Biochemist: The site on this ASCH domain-containing protein is mostly loop, with greasy side chains scattered among charged ones. How does a nanobody cover the grease without stranding a charge away from water?

The target is: MEKKVLTLTVSKEWFDMIVSGEKNEEYRVIKDFWMSRLLLIKDEKFKDFDKYDKLHIGKTFEMLIDINAIKEKLNNGTMKFVPFTHVLFKNGYYDDSPKVEKEIESITIGKPKEGLCPGKWLDHEFFIIKFK

The starting nanobody is: QVQLVETGGGSVQAGDSLTLSCAASERISNLKYIGWYRQVPGKEREPVAALLVRYDLSNYADSVEGRFTISRDNAKNTMYLRMSSLKPEDTAVYYCAAIERGSSSDEFKYWGQGTQVTVSS

In silico complex, binder last:
Amino acid sequence: MEKKVLTLTVSKEWFDMIVSGEKNEEYRVIKDFWMSRLLLIKDEKFKDFDKYDKLHIGKTFEMLIDINAIKEKLNNGTMKFVPFTHVLFKNGYYDDSPKVEKEIESITIGKPKEGLCPGKWLDHEFFIIKFK
Amino acid sequence: QVQLVETGGGSVQAGDSLTLSCAASERISNLKYIGWYRQVPGKEREPVAALLVRYDLSNYADSVEGRFTISRDNAKNTMYLRMSSLKPEDTAVYYCAAIERGSSSDEFKYWGQGTQVTVSS
Repeated sequence: MEKKVLTLTVSKEWFDMIVSGEKNEEYRVIKDFWMSRLLLIKDEKFKDFDKYDKLHIGKTFEMLIDINAIKEKLNNGTMKFVPFTHVLFKNGYYDDSPKVEKEIESITIGKPKEGLCPGKWLDHEFFIIKFK
Repeated sequence: QVQLVETGGGSVQAGDSLTLSCAASERISNLKYIGWYRQVPGKEREPVAALLVRYDLSNYADSVEGRFTISRDNAKNTMYLRMSSLKPEDTAVYYCAAIERGSSSDEFKYWGQGTQVTVSS
């Protein structure tokens, strides 16, 4: 598989836990920005996969996406995740900011693990980037 | 040139269900978007539901989410709006709309003549 890197910025607290190996999952909200970064959707006519992008719905109607519809399409193969192979974590936005690269194990939808995100989010669903 | 004809409107009681139909003169698979709008006299026409045909991806106005479902039957060249748990504020003239595949525009171009839906309390 050709190398494909997902770059994520994290706070110092979480960055240190990723470096130590204590944190092996990262979470992103299921909203337009991350949907466009992480999802591919099947063209019903040509059977190939396109990048999901809210620009496809036009100006007269904002996309309202049901998380259960995403799960259904992922389960039946009419959506899939972009095949990222690695994630690059950065603590900052400068060229010399601390960074660490990890091999991705999986990208899924689910609830976060206790201790790896703020406690108020434990009953919410996120994109989960699990890494080695 | 796409012609659209709505049917299925009528008078119902609050809490009832009603399904609107919209027959198209062209194959649904040749359309970019299909959709439903509604208009109350004296107010602007407002969006209700839309379907991006290419990806079978639907979208709804907040006021109807969970109660209304847009769908299609490609064999019959017909789109549907299934309305459940109807409320008096759903009373309006309902219009179906479409735009052809390959259009550079995202604005609905073809419109039906409308069908009246009246919901009594």

Structural biologist: We can compare each variant with the best design so far, which I call the template. Structures and changes in binding alike are computed here, not measured. Numbering runs sequentially along each chain and follows no antibody scheme.

Biochemist: Would E to D at position 107 with F to Y at position 108, both in CDR3, disrupt binding?

Structural biologist: Yes, predicted binding is worse. In the template, the binder's E107 has no steady partner and its F108 only grazes the target's T60. The variant cannot be placed reliably, and those sparse contacts don't explain why.

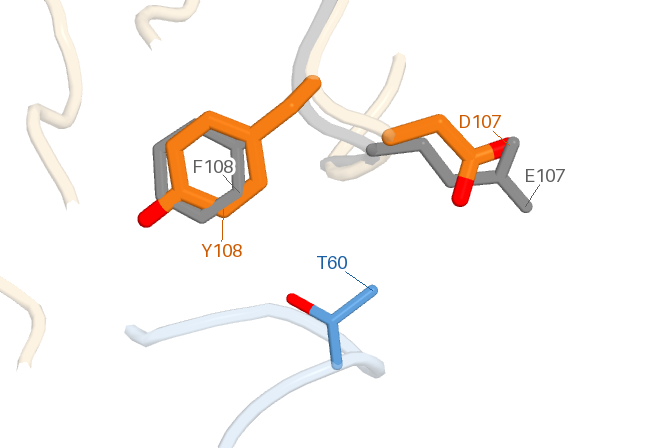
E to D at position 107 and F to Y at position 108, overlaid on the template's pose near target T60, with old side chains gray, new ones orange and target residues blue. Each close-up shows one of several predicted models, with close polar atoms joined by dashes; the text goes by what most predictions agree on, which may be fewer bonds.

Biochemist: Would F to Y at position 108 alone bind better or worse than the template?

Structural biologist: Worse, by prediction. Tyrosine adds just a hydroxyl to the ring beside target T60, yet no dependable pose emerges. That light contact offers no clear reason.

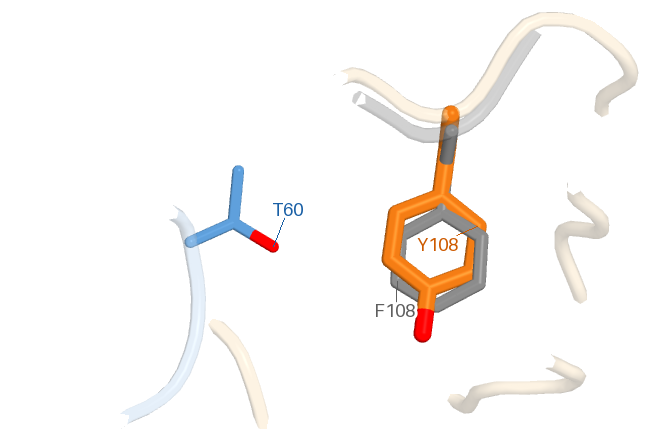
F to Y at position 108, overlaid on the template's pose beside target T60.

Biochemist: What happens with R to H at position 101, also in CDR3?

Structural biologist: Predicted binding gets weaker. The binder's R101 sits near target K45, so a mostly neutral histidine might ease repulsion. But the variant has no convincing placement, and the loss goes unexplained.

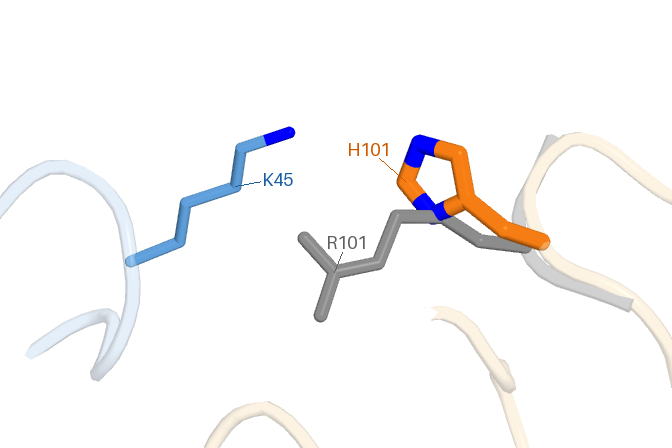
R to H at position 101, overlaid on the template's pose near target K45.

Biochemist: Would Y to F at position 33, in CDR1, disrupt binding when paired with F to Y at position 108?

Structural biologist: Yes, binding is expected to suffer. The binder's Y33 lies against target I57 and hydrogen-bonds to its backbone, which a phenylalanine side chain cannot do. That may matter, but the new pose is uncertain, and the edit at 108 already hurts this template alone.

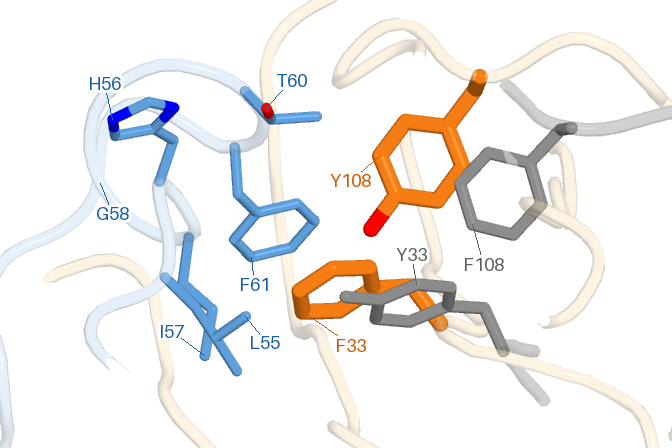
Y to F at position 33 and F to Y at position 108, with target I57, G58, T60 and F61.

Biochemist: In CDR2, is R to E at position 54 with D to F at position 56 better or worse?

Structural biologist: Worse in the prediction. The binder's R54 forms salt bridges with target D43 and D50, while its D56 rests on target E44. Glutamate would plausibly repel those acids, though with paired edits and no trustworthy pose I cannot assign blame.

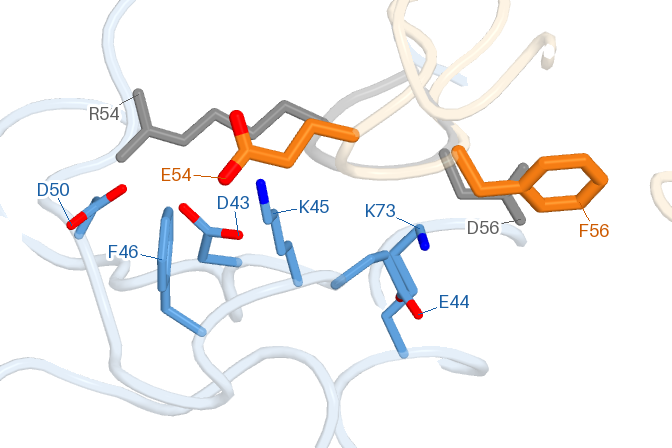
R to E at position 54 and D to F at position 56, overlaid on the template's pose near target D43, E44 and D50.

Biochemist: What happens with N to S at position 30, in CDR1, and N to Y at position 59, in CDR2?

Structural biologist: Predicted binding improves greatly, and this becomes the template. Binder position 30 has no steady contact before or after. The binder's N59 touches target F61, M63 and L64 and hydrogen-bonds to the backbone of E62 and L64. Tyrosine gives up those bonds and lies against target M63, L64 and I65.

The pose also shifts. Binder Y33 gains target F61, binder A50 gains M63, framework residue P47 moves from F61 to M63, and binder R54 loses its packing on target D43 and its backbone bond to E44. I infer that an aromatic ring suits this hydrophobic stretch, although neither edit is tested alone.

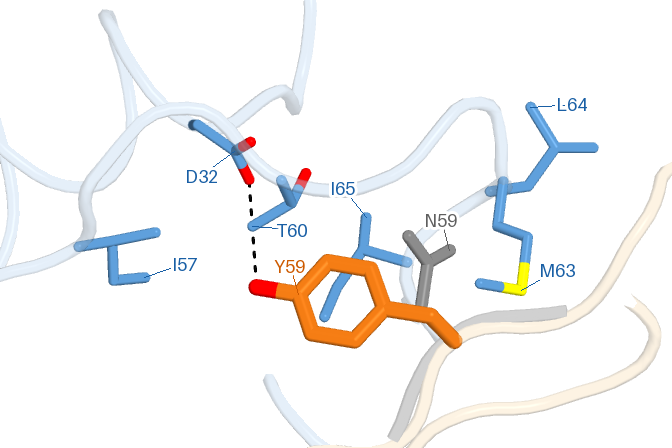
N to Y at position 59, with the old binder overlaid on the new pose near target M63, L64 and I65.

Biochemist: Would Y to I at position 55, in CDR2, disrupt binding?

Structural biologist: Yes, severely, as modelled. In the shifted pose, binder Y55 nestles against target I41 and L55 and hydrogen-bonds to the backbone of H56. Isoleucine keeps target I41 and a backbone bond to K73, but trades L55 and H56 for T78 and M79. Elsewhere, binder P47 and A50 lose target M63, and binder S58 loses its backbone bond to D66. Hydrophobicity alone apparently cannot replace tyrosine's reach and hydroxyl.

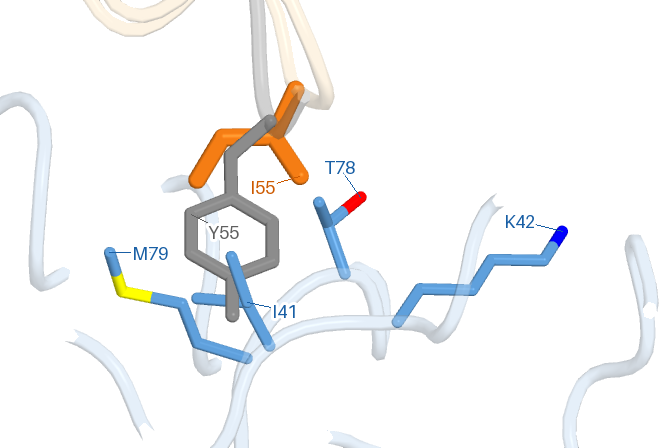
Y to I at position 55, with the old binder overlaid on the new pose near target I41, T78 and M79.

Biochemist: Would S to T at position 58, in CDR2, with F to Y at position 108 bind better or worse?

Structural biologist: Better, by prediction, and both edits carry forward. Threonine keeps serine's backbone and side-chain hydrogen bonds to target D66, while the binder's ring at 108 moves from target F61 to K59. Binder Y33 also gains K59, and binder L52 gains I57, though binder A50 loses M63. The edit at 108 hurts the starting design, so either the shifted pose accommodates it or threonine outweighs its cost.

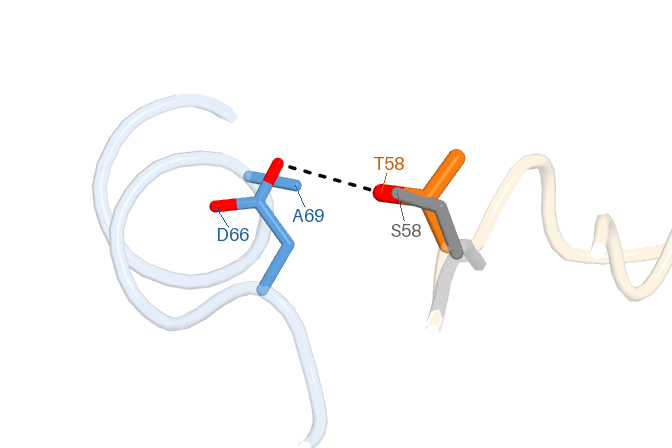
S to T at position 58, with target D66 and A69.

Biochemist: What happens if we go with L to V at position 52, in CDR2?

Structural biologist: Modelled binding improves, giving a new template. Leucine touches target I57, whereas valine touches both I57 and F61. Binder Y33 adds a hydrogen bond to the backbone of target G58, binder Y55 reaches I57, and binder E107 forms a salt bridge with K59. The shorter side chain probably lets this target loop settle closer.

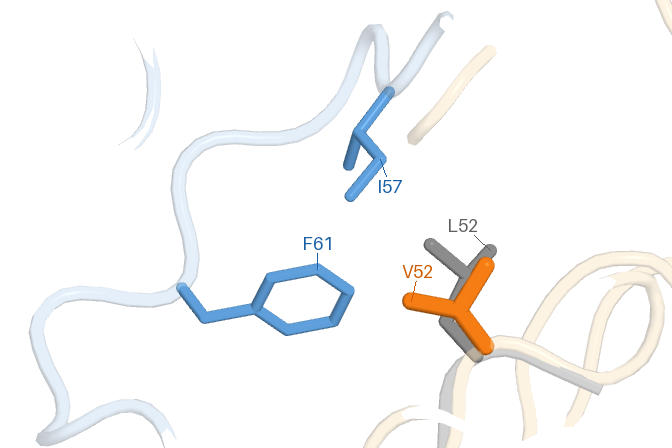
L to V at position 52, with target I57 and F61.

Biochemist: Would Y to L at position 33 with R to F at position 54 disrupt binding?

Structural biologist: Yes, the predicted loss is large. Binder Y33 hydrogen-bonds to the backbone of target G58 and K59 and leans on K59 and F61, whereas leucine merely touches I57 and G58. Binder R54 now pairs with target D53, and phenylalanine exchanges that salt bridge for contact with H56. Binder A50 and V52 also lose target F61. New contacts from binder K32 to target L55 and H56 seem not to compensate, though either edit could dominate.

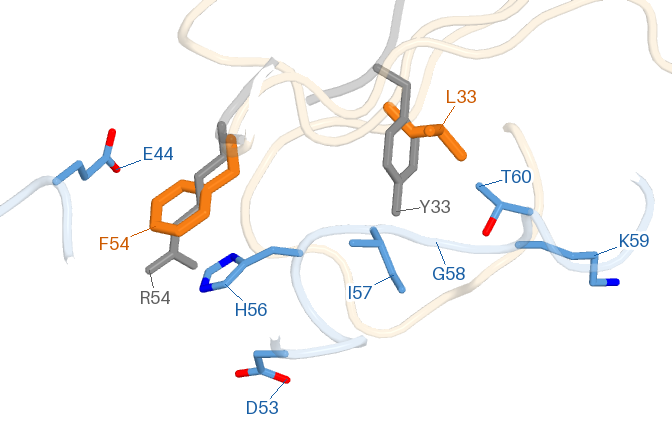
Y to L at position 33 and R to F at position 54, with target D53, H56, I57, G58 and K59.

Biochemist: Is E to K at position 107 better or worse than the template?

Structural biologist: Neither; predicted binding is about the same, so the template keeps glutamate. The salt bridge to target K59 disappears, and the new lysine only brushes that residue. The pairing seems to contribute little, perhaps because water screens it.

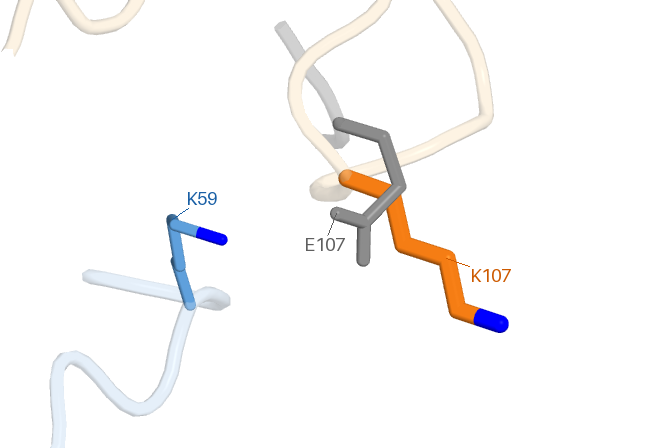
E to K at position 107, with target K59.

Biochemist: What happens with R to H at position 54 and Y to R at position 59?

Structural biologist: Computed binding gets much weaker. Histidine touches target H56 but loses the salt bridge to D53. In this template, binder Y59 hydrogen-bonds to target D32 and covers F61, M63, L64 and I65. Arginine makes a salt bridge with target D32 and a hydrogen bond to Y52, but keeps only M63 from that patch. Binder Y33 also loses target K59, and binder V52 loses F61. The new polar bonds appear unable to repay the combined losses.

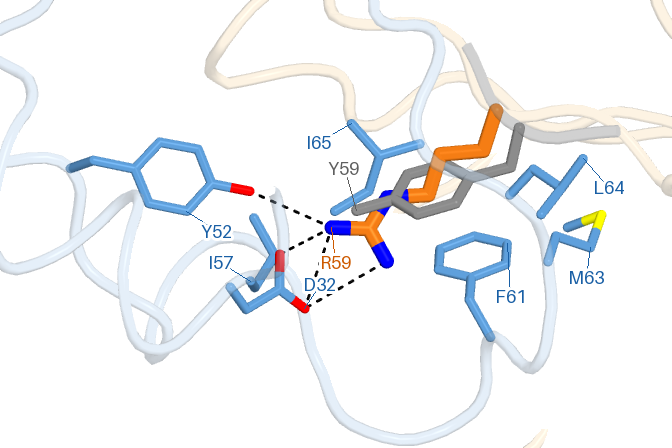
Y to R at position 59, with target D32, Y52, F61, M63, L64 and I65.

Biochemist: Would T to I at position 58 with Y to F at position 59 disrupt binding?

Structural biologist: Yes, predicted binding falls sharply. Each edit removes a hydroxyl, which binder T58 offers to target D66 and binder Y59 to target D32. Losing those bonds is a plausible cause, but the variant has no reliable pose and the effects cannot be separated.

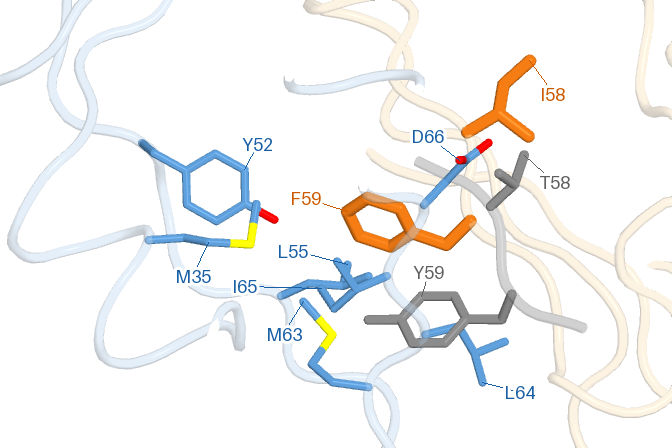
T to I at position 58 and Y to F at position 59, with target M63, L64, I65 and D66.

Biochemist: Would Y to T at position 55 with Y to M at position 59 bind better or worse?

Structural biologist: Far worse, as computed. Binder Y55 contacts target I41, L55, H56 and I57, while binder Y59 covers the patch around M63. Threonine is short and methionine flexible, so presumably they cannot reproduce those broad ring contacts. Where this variant would sit is unclear.

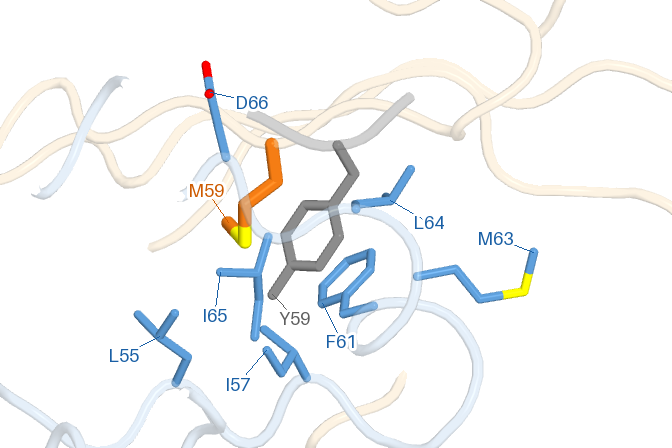
Y to M at position 59, with target F61, M63, L64 and I65.

Biochemist: What happens with Y to W at position 59?

Structural biologist: Expected binding gets far weaker, and no credible pose emerges. Tryptophan is aromatic, but it is bulkier and lacks the hydroxyl that meets target D32. This isolated edit suggests that the position needs tyrosine's particular shape, its hydroxyl, or both.

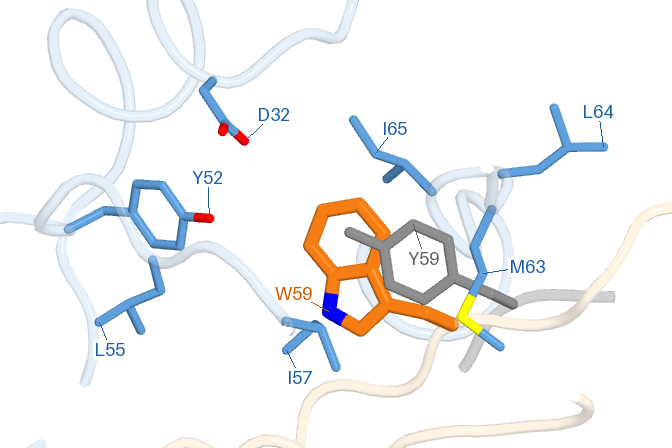
Y to W at position 59, with target D32, M63, L64 and I65.

Biochemist: Which design comes out best overall?

Structural biologist: The one with N to S at position 30, L to V at position 52, S to T at position 58, N to Y at position 59 and F to Y at position 108. It is predicted to bind far better than the start, with moderate confidence in the interface.

Its sequence is: QVQLVETGGGSVQAGDSLTLSCAASERISSLKYIGWYRQVPGKEREPVAALVVRYDLTYYADSVEGRFTISRDNAKNTMYLRMSSLKPEDTAVYYCAAIERGSSSDEYKYWGQGTQVTVSS

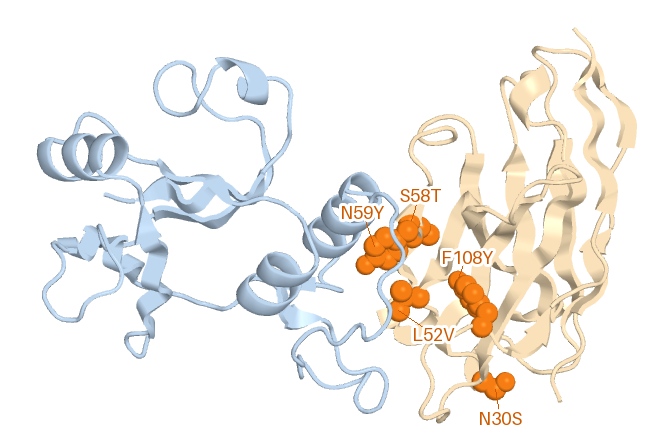
The whole final complex, with the target pale blue, the binder pale orange and the side chains that differ from the start as orange spheres.

Biochemist: So what does this target want from a binder?

Structural biologist: The predictions favor an interface carried by CDR2, with help from CDR1, in which tyrosines combine packing with hydrogen bonding. Binder Y59 covers the target's F61, M63, L64 and I65 while reaching D32. Binder Y55 and Y33 hold the target loop from L55 to F61 and bond to its backbone. Around them, the favored binder has a compact valine at 52, a small hydroxyl-bearing residue at 58 facing target D66, and arginine at 54 facing D53, although the evidence for 33, 54 and 58 comes from paired edits.

The charge at binder position 107 seems to matter little, and tyrosine at 108 is supported only in the shifted pose alongside T58. Above all, the predictions argue against replacing the binder's tyrosines at 33, 55 and 59 with aliphatic residues, or its Y59 with a charged side chain or a different ring.